# Tuning a minibinder against a Bacteroidia protein, swap by swap

Target sequence: MQALKLPPFDARVKEEKGKKHIFDIIRKKFVVLTPEEWVRQHFIHFMLAAKYPASLMAVERMVVVNGLRQRADIVLYNRQGKPALIVECKAPEVPVNNTTLAQAARYNIPLQVDYLVVTNGMDNYCILLDKTGQNHQVIGQMPDFETINGKTV

Starting 94-residue minibinder: MNNEYPGAKLTLETDKSLEEWEEKLKEFLKELKEKYPSLSYEIEKDKDELIVKIKAGDDKTKIEIKEEDGDTKVKLEGAPSELFDKVQEFLLNQ

Predicted structure:
């Protein structure tokens, strides 16, 4: 597992039969440690350190909006129970660029979230989506939770 | 006393023996010292425990390895630093 450009966190790893597993504090279980999972775990802890409520986060969850079903790497719900922010996690060797961001924005239109994050642990982008999901604005940092919570009315 | 190595930590449970870890760590520390000549380290060993303390400038890390009932527990502690990142990467790639 390579060093990422995200803050380190208290990682709990165990090896079983030559395969490493990492503890996920949101799912409350050990999961197979892959390069993508290493990015996902870093980003979960980054969100927690930014005071995003753990109880409103879900990991690798099927999200249903208007009868459409999509699996989200990380989803943050607002206090009304609606998905408000999605994180797409990629392995560190997977490039993240303007084409990647545009594709991620289009793919997430059905979820009707206000914010989309795309991260490979080396480059991290936060995108504000308009209500149609057809336009997006790259923003310089992740919003605080109260901004996210107040956006979805 | 108790916070000499404040910051992030890694805990790793592994089926590699203390002897296997000692061999791998000694090779890693030799290579690390060659790359960073000002780096220093101390190794403390007894029957079922290995403690490695590493210092590079103001940065410190501690690796504690304890063998118990066929399982080996590896603990890394240190503040966020390039040193911490290199040690963590080494431990996770074994």
């Amino acid at each position: 597992m390579q060093a990422l450009k995200l803050p380190p966190f208290d990682a709990r790893v165990k090896e079983e039969k030559g395969k490493k597993h990492i503890f996920d504090i949101i799912r409350k279980k050990f999961v197979v440690l892959t390069p993508e999972e290493w990015v996902r775990q870093h980003f979960i802890h980054f969100m927690l350190a930014a005071k995003y409520p753990a109880s409103l986060m879900a990991v690798e969850r099927m999200v249903v909006v208007n009868g459409l079903r999509q699996r989200a790497d990380i989803v943050l719900y607002n206090r009304q129970g609606k998905p408000a922010l999605i994180v797409e996690c990629k392995a560190p060797e997977v490039p993240v660029n303007n084409t990647t961001l545009a594709q991620a924005a289009r793919y997430n239109i059905p979820l009707q979230v206000d914010y989309l994050v795309v991260t490979n642990g080396m480059d991290n982008y936060c995108i504000l989506l308009d209500k149609t999901g057809q336009n997006h604005q790259v923003i310089g940092q992740m919003p605080d939770f109260e901004t996210i919570n107040g956006k979805t009315v | 006393m108790n916070n000499e190595y404040p910051g992030a930590k890694l805990t790793l449970e592994t089926d590699k023996s203390l002897e296997e870890w000692e061999e791998k760590l000694k090779e890693f520390l030799k290579e690390l010292k060659e790359k960073y000549p000002s780096l220093s380290y101390e190794i403390e060993k007894d029957k079922d425990e290995l403690i490695v303390k590493i210092k590079a400038g103001d940065d410190k890390t501690k690796i504690e390895i304890k063998e118990e009932d066929g399982d080996t527990k590896v603990k890394l502690e240190g503040a966020p630093s390039e040193l911490f990142d290199k040690v963590q990467e080494f431990l996770l790639n074994q």

The target was a type I restriction enzyme R protein N-terminal domain-containing protein from Bacteroidia, or possibly one domain of it. The site spanned its opening loop (Met1 to Asp10), a strand (Ala11 to Glu16), the stretch leading to Lys20, and Trp38 in a helix.

The binder's first strand lay alongside the target's, joined by backbone hydrogen bonds. Its second helix rested against the target's N-terminus and Trp38. All structures and binding outcomes here came from computed predictions of the interface, and none was checked by experiment.

## G7A + L92Y

G7A + L92Y was predicted to bind far more weakly than the starting design, with no reliable bound arrangement. Binder loop residue Gly7 had only grazed target Asp10, while Leu92, on the second helix, had nestled against target Met1, Val13 and Trp38. Tyrosine may have been too bulky for that hydrophobic patch, though alanine could also have restricted the loop.

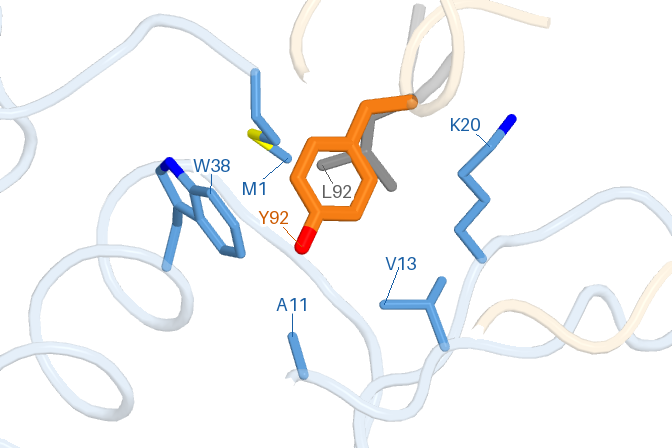
L92Y beside target Met1, Val13, Lys20 and Trp38, with the old side chain gray, the new one orange and target residues blue. Dashes in these pictures mark polar contacts in a single prediction; the text counts only contacts that most of the models share.

## A8L + L12A + N93T

A8L + L12A + N93T was predicted to impair binding severely, leaving the binder's placement uncertain. Binder Ala8 had touched target Pro8 and Phe9, Leu12 had covered target Val13, and Asn93 had hydrogen-bonded to the backbone of target Met1. Shrinking Leu12 plausibly removed useful hydrophobic surface, but any of the swaps could have contributed.

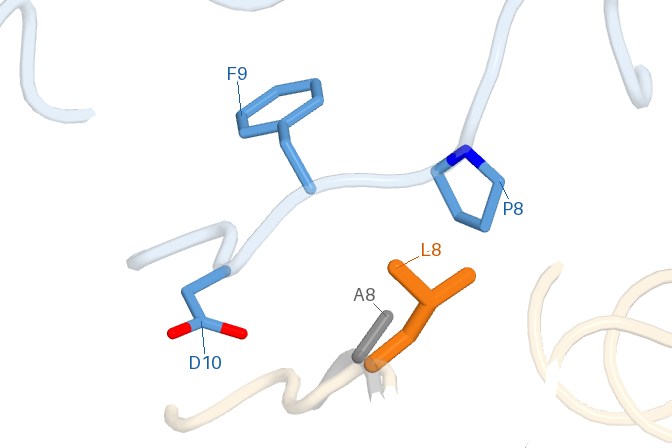
A8L overlaid on the earlier design's pose, near target Pro8, Phe9 and Asp10.

## A8E + L91Q

A8E + L91Q was predicted to destabilize the complex. In the binder's loop, Glu8 kept alanine's contacts and added a hydrogen bond to target Asp10's backbone, but brought two negative charges together. On the helix, Gln91 lost leucine's faint contact with target Lys20. Repulsion may have outweighed the new bond.

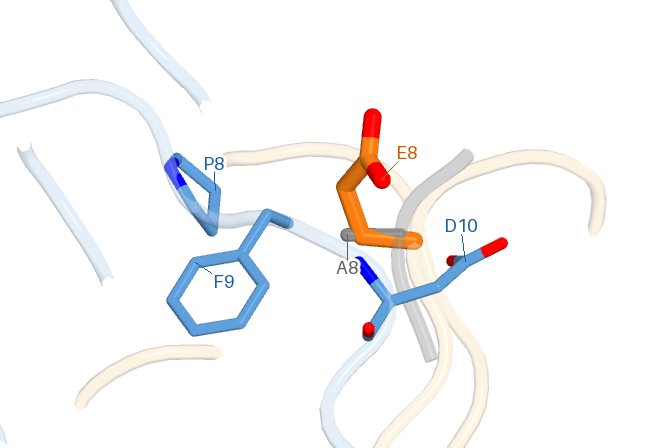
A8E with target Pro8, Phe9 and Asp10.

## K9F + L10W + L92D

With K9F + L10W + L92D, the design was predicted to bind much more weakly, and no dependable complex emerged. On the binder's strand, Lys9 had met target Asp10 and Ala11, and Leu10 had lain against target Ala11 and Val13. Tryptophan may have crowded the paired strands, while Asp92 would have put a charge against the hydrophobic patch.

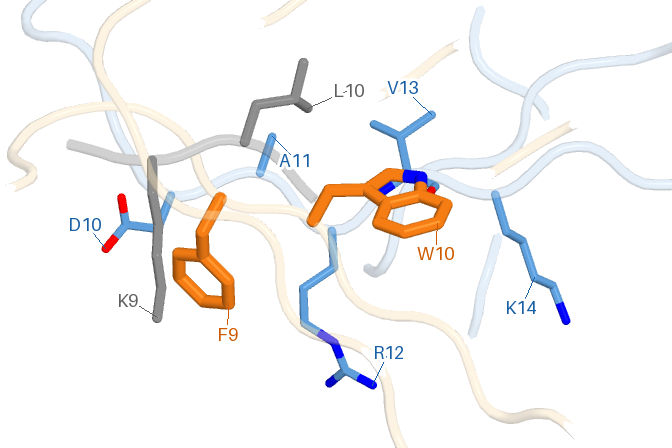
K9F + L10W along target Asp10 to Lys14.

## L10Q + E13K + K16G

L10Q + E13K + K16G was predicted to destabilize the complex greatly, and the binder could not be placed with confidence. The swaps made hydrophobic Leu10 polar, put a positive charge where Glu13 had touched target Lys14, and removed the lysine that formed a salt bridge with target Glu15. Each was a plausible cost.

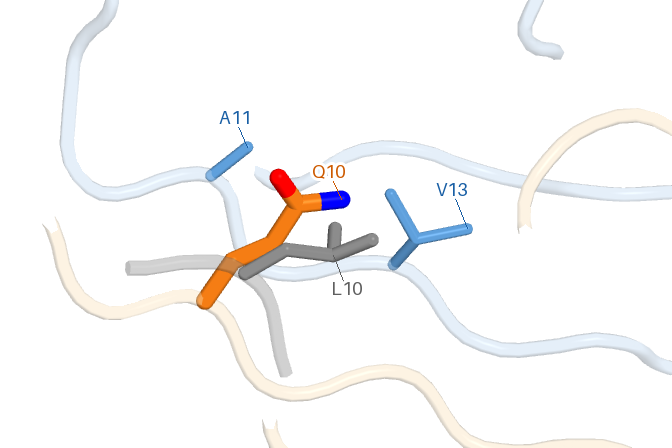
L10Q superimposed on the earlier design's pose, beside target Ala11 and Val13.

## A8P + T11Y

A8P + T11Y was predicted to improve binding over the start and became the current lead. Binder Tyr11 kept threonine's backbone bonds to target Ala11 and Val13 and added contact with target Arg12, whose long side chain suits an aromatic ring. Binder Pro8 retained alanine's contacts and may have stiffened the loop. Either could explain the gain, which came despite binder Leu10 slipping off target Val13.

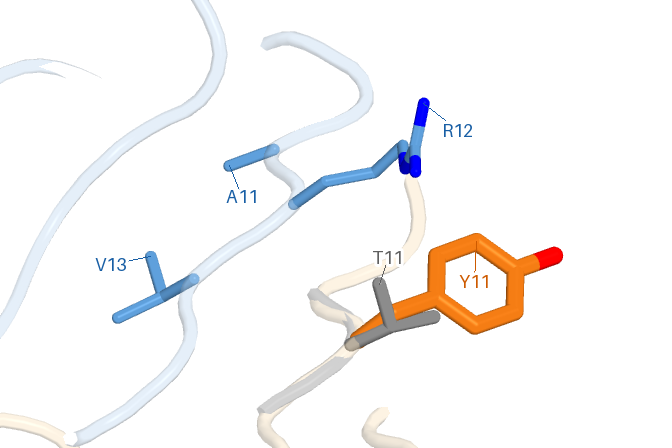
T11Y with target Ala11, Arg12 and Val13.

## L10W + L12I + L92Q

Against the new lead, L10W + L12I + L92Q was predicted to impair binding sharply, yielding no trustworthy pose. The binder's leucines had together covered target Met1, Ala11, Val13 and Trp38. Enlarging one, reshaping another and making the third polar probably spoiled that hydrophobic fit.

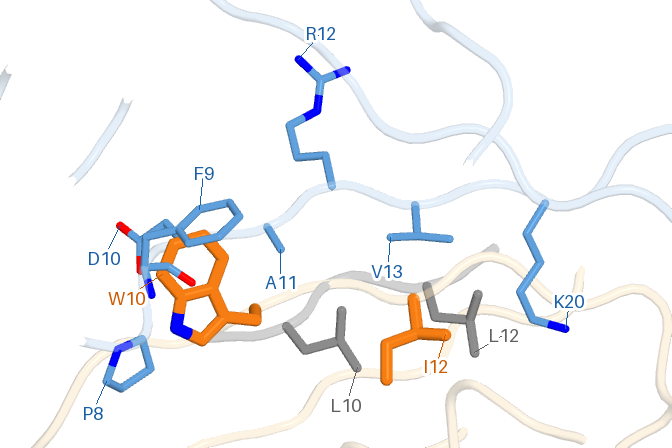
L10W + L12I laid onto the earlier design's pose, with target Pro8 to Val13 and Lys20.

## K9I + L10A + K16S

The K9I + L10A + K16S design was predicted to bind far more weakly, with its position unresolved. Alanine offered less surface than Leu10 to target Ala11. Removing the lysines also took away positive charge near target Asp10 and the salt bridge to target Glu15, so both packing and charge pairing may have suffered.

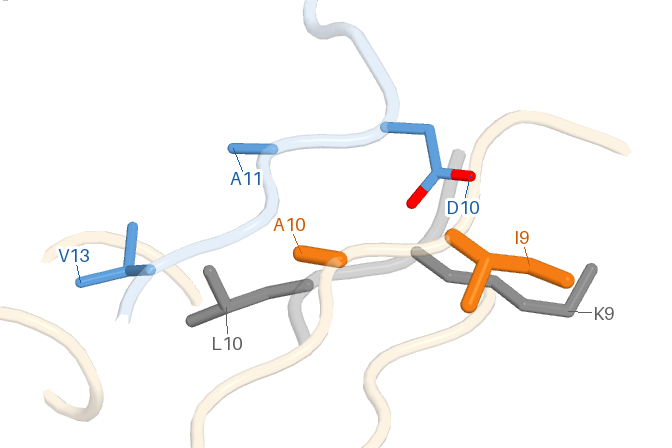
K9I + L10A near target Asp10, Ala11 and Val13.

## D15E + E44D + F84Y

D15E + E44D + F84Y was predicted to stabilize the complex, and all three swaps were carried forward. Binder loop residue Asp15 had merely sat near the like-charged target Glu15. The longer glutamate still faced that charge, but now lay against the residue, bonded to it through its own backbone, and hydrogen-bonded to the backbone of target Lys17 and Gly18. That reach seemed the likeliest benefit, since binder position 44 made no consistent contact and Tyr84 touched target Pro8 more lightly than phenylalanine had.

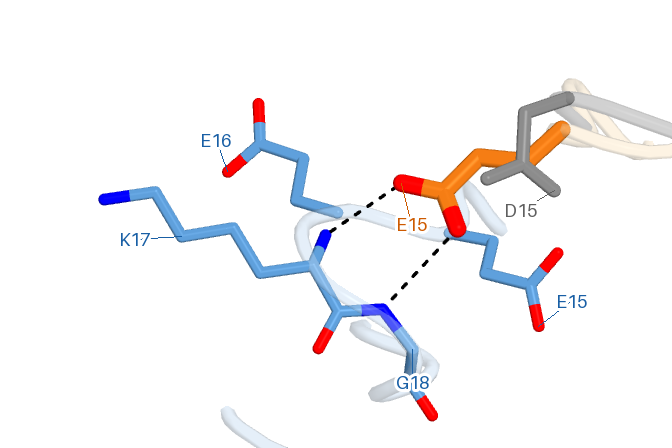
D15E beside target Glu15, Glu16, Lys17 and Gly18.

## P6D + E13I + D85R

Adding P6D + E13I + D85R gave a design predicted to bind more tightly, which became the current lead. On the binder's helix, Asp85 had touched target Ala3. Arg85 instead reached target Pro8 and hydrogen-bonded to the backbone of target Leu4 and Leu6, a natural role for a long hydrogen-bond donor.

Binder Ile13 kept the strand pairing and contact with target Lys14, and its branched shape may have steadied the strand. Binder Leu10 regained target Val13, while position 6 stayed out of the interface.

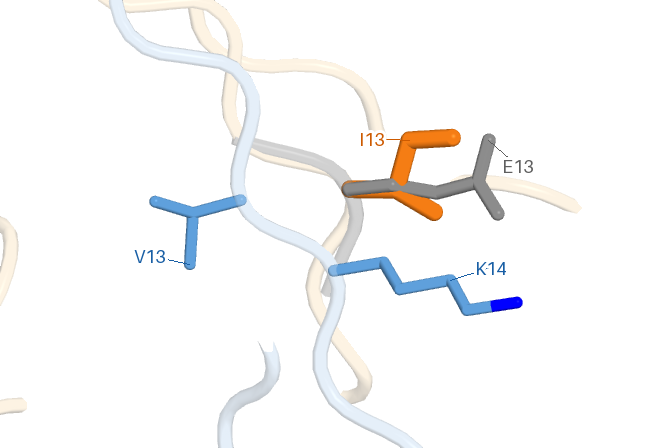
E13I with target Val13 and Lys14.

## R85V + Q94Y

R85V + Q94Y was predicted to leave binding about the same and was not kept. Binder Val85 gave up arginine's hydrogen bonds and touched target Ala3. At the binder's tip, Tyr94 turned a glancing contact with target Lys20 into a backbone hydrogen bond, and binder Lys16 regained its salt bridge to target Glu15. Gains and losses may have cancelled.

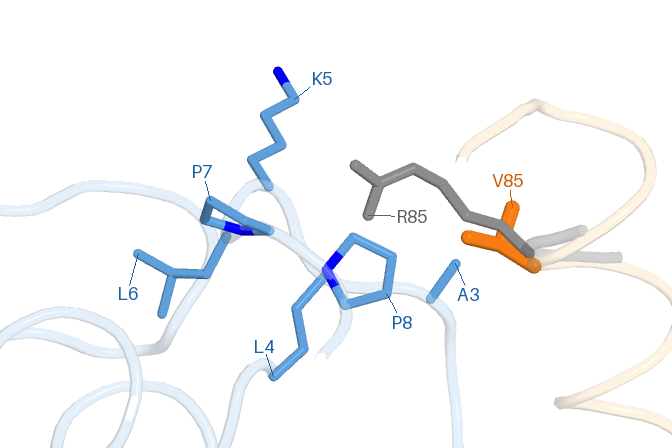
R85V along target Ala3 to Pro8.

## L10S + E15R + Q94N

L10S + E15R + Q94N was predicted to destabilize the complex severely. The binder's small, polar Ser10 lost target Val13 and only skimmed Ala11, while Arg15 lost glutamate's hydrogen bonds around target Lys17 and Gly18. Offering an opposite charge to target Glu15 apparently could not compensate. Binder position 94 remained marginal.

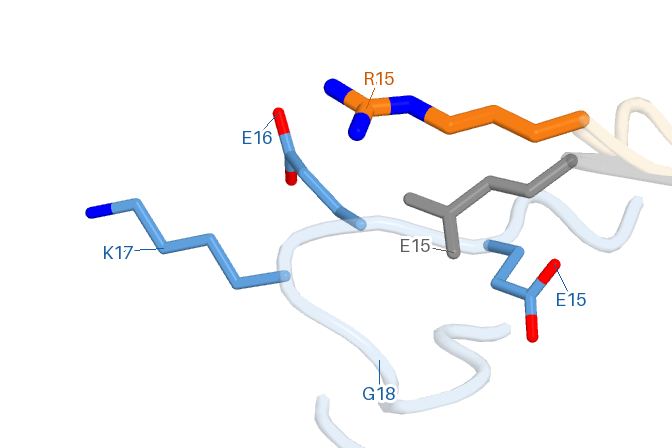
E15R near target Glu15, Glu16, Lys17 and Gly18.

## K9M + P80Y

K9M + P80Y was predicted to impair binding. Binder Met9 preserved lysine's backbone bonds, and loop residue Tyr80 still touched target Pro8. Elsewhere, however, binder Pro8, Tyr11 and Tyr84 lost contact with target Phe9, Arg12 and Pro8, respectively. The larger ring may have nudged the interface out of place.

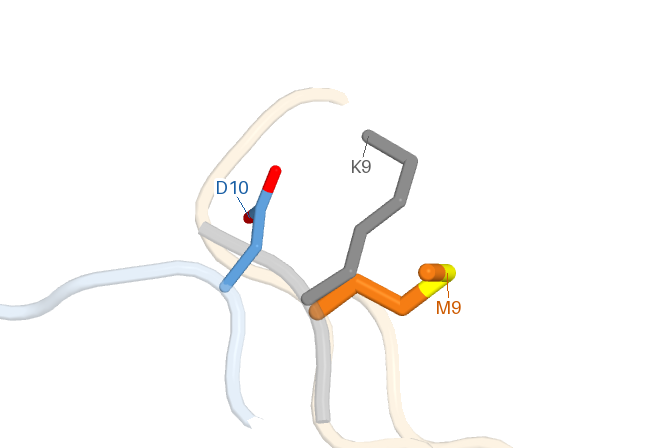
K9M beside target Asp10.

## P8Y + Y11R + I13Y

The P8Y + Y11R + I13Y design was predicted to bind much more weakly. The strands stayed paired, and binder Tyr8 kept proline's contacts. Binder Arg11 lost contact with target Arg12, perhaps through repulsion, although Tyr13 picked it up. Binder Leu10 also lost target Val13. These modest shifts did not fully explain so large a drop.

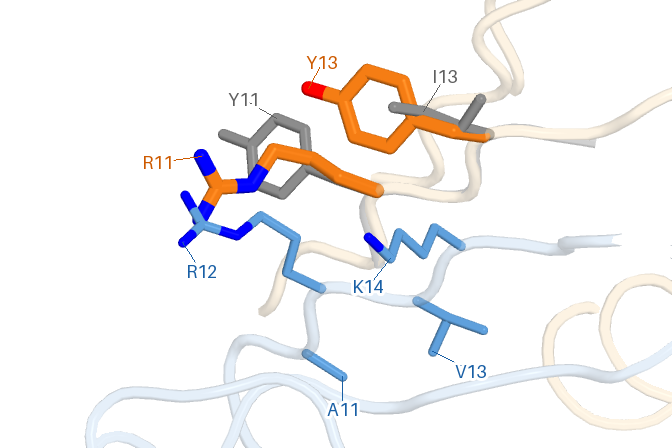
Y11R + I13Y along target Ala11 to Lys14.

## T14S + Q94N

T14S + Q94N was predicted to make little difference to binding, so the current lead stood. Both binder positions only brushed the target before and after, near its Glu15 and Lys20. Shortening these polar side chains probably gave up little.

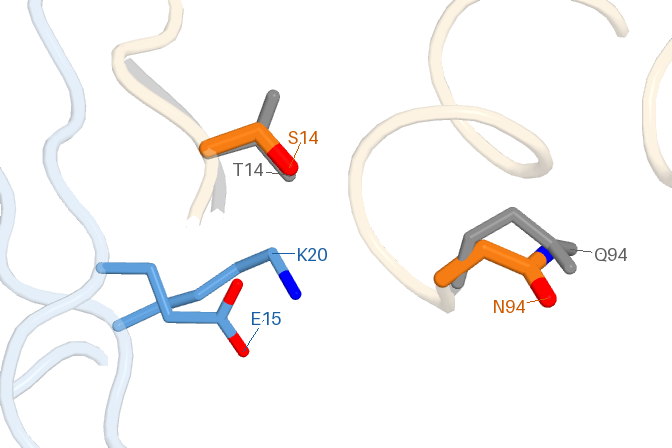
T14S + Q94N with target Glu15 and Lys20.

## P8V + K9R

Predicted binding was essentially unchanged by P8V + K9R, and neither swap was adopted. Compact, nonpolar valine covered target Pro8 and Phe9 as proline had. Arginine preserved lysine's positive charge and its backbone bonds to target Asp10 and Ala11.

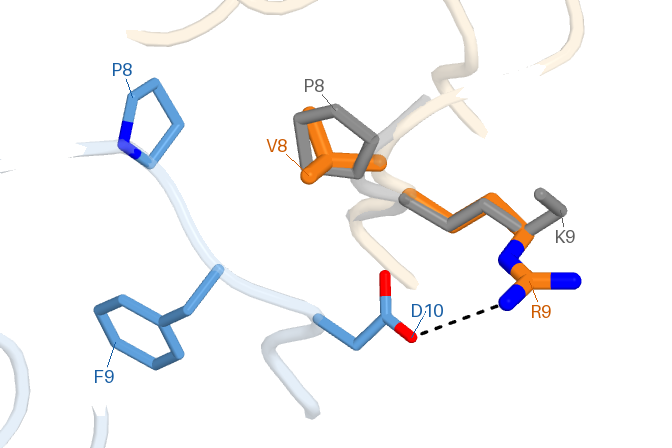
P8V + K9R near target Pro8, Phe9 and Asp10.

## K9R + L12I + E89N

K9R + L12I + E89N was predicted to destabilize the complex. Binder Arg9 kept its backbone bonds and had just been tolerated, which pointed toward the other swaps. Binder Ile12 still touched target Val13, but Leu10 no longer did. On the helix, the shorter Asn89 loosened contact with target Gln2, and Leu92 lost its backbone bond to target Lys20.

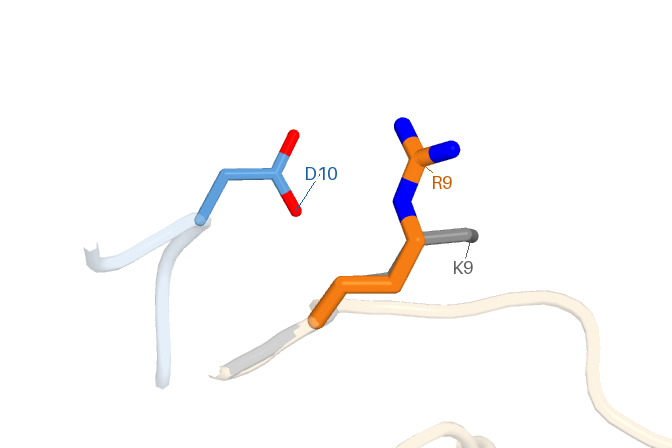
K9R beside target Asp10.

## P8L + I13Q + L92Q

P8L + I13Q + L92Q was predicted to impair binding heavily, with no convincing bound structure. Polar glutamine probably made a poor substitute for binder Leu92 against target Met1, Val13 and Trp38. The swaps at positions 8 and 13, which had faced target Pro8, Phe9 and Lys14, may have added to the loss.

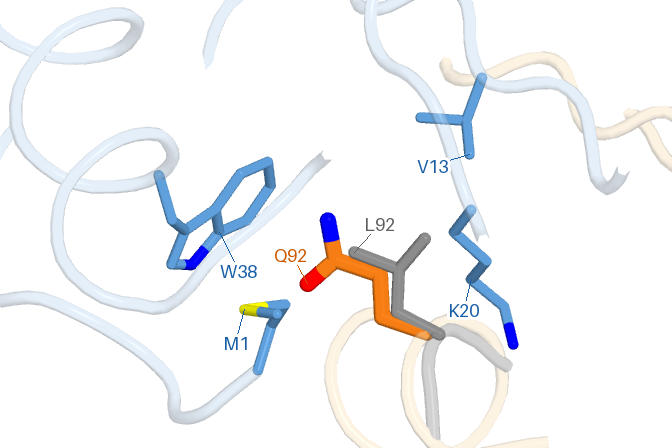
L92Q overlaid on the earlier design's pose, with target Met1, Val13, Lys20 and Trp38.

## What this target wants

The best design combined P6D + A8P + T11Y + E13I + D15E + E44D + F84Y + D85R. It was predicted to bind far more tightly than the start, with a confidently modelled interface.

Final sequence: MNNEYDGPKLYLITEKSLEEWEEKLKEFLKELKEKYPSLSYEIDKDKDELIVKIKAGDDKTKIEIKEEDGDTKVKLEGAPSELYRKVQEFLLNQ

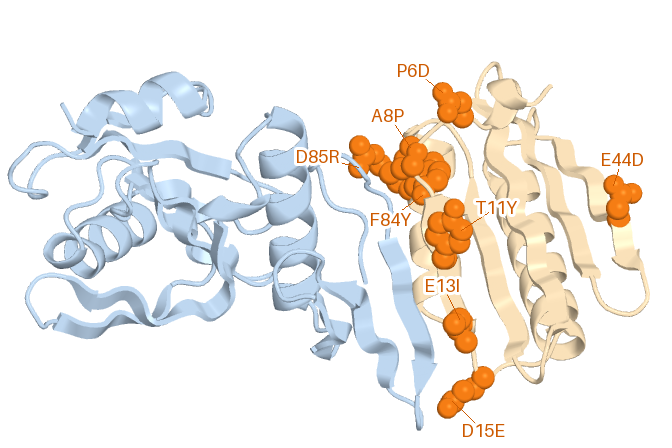
The final complex, with the target pale blue, the binder pale orange and side chains that differ from the start as orange spheres.

The predictions favored a binder strand paired with target Ala11 to Glu15, with leucines at binder positions 10, 12 and 92 gathered around target Val13. Leu92 also covered target Met1 and Trp38. Every design that replaced one of these leucines fared worse, although always alongside other swaps.

Around that core, they favored a compact nonpolar residue at binder position 8, tyrosine at 11 against target Arg12, isoleucine at 13 beside target Lys14, and glutamate at 15 reaching the backbone of target Lys17 and Gly18. Lysine or arginine suited position 9. Arginine at 85 bonded to the target's opening loop, though valine did about as well when paired with Q94Y. Because the swaps came in groups, these individual preferences remained inferences.

The predictions argued against making the core leucines polar, smaller or bulkier. More tentatively, they disfavored large or acidic residues at binder position 8, an aromatic ring at 80, and arginine at 11 or 15.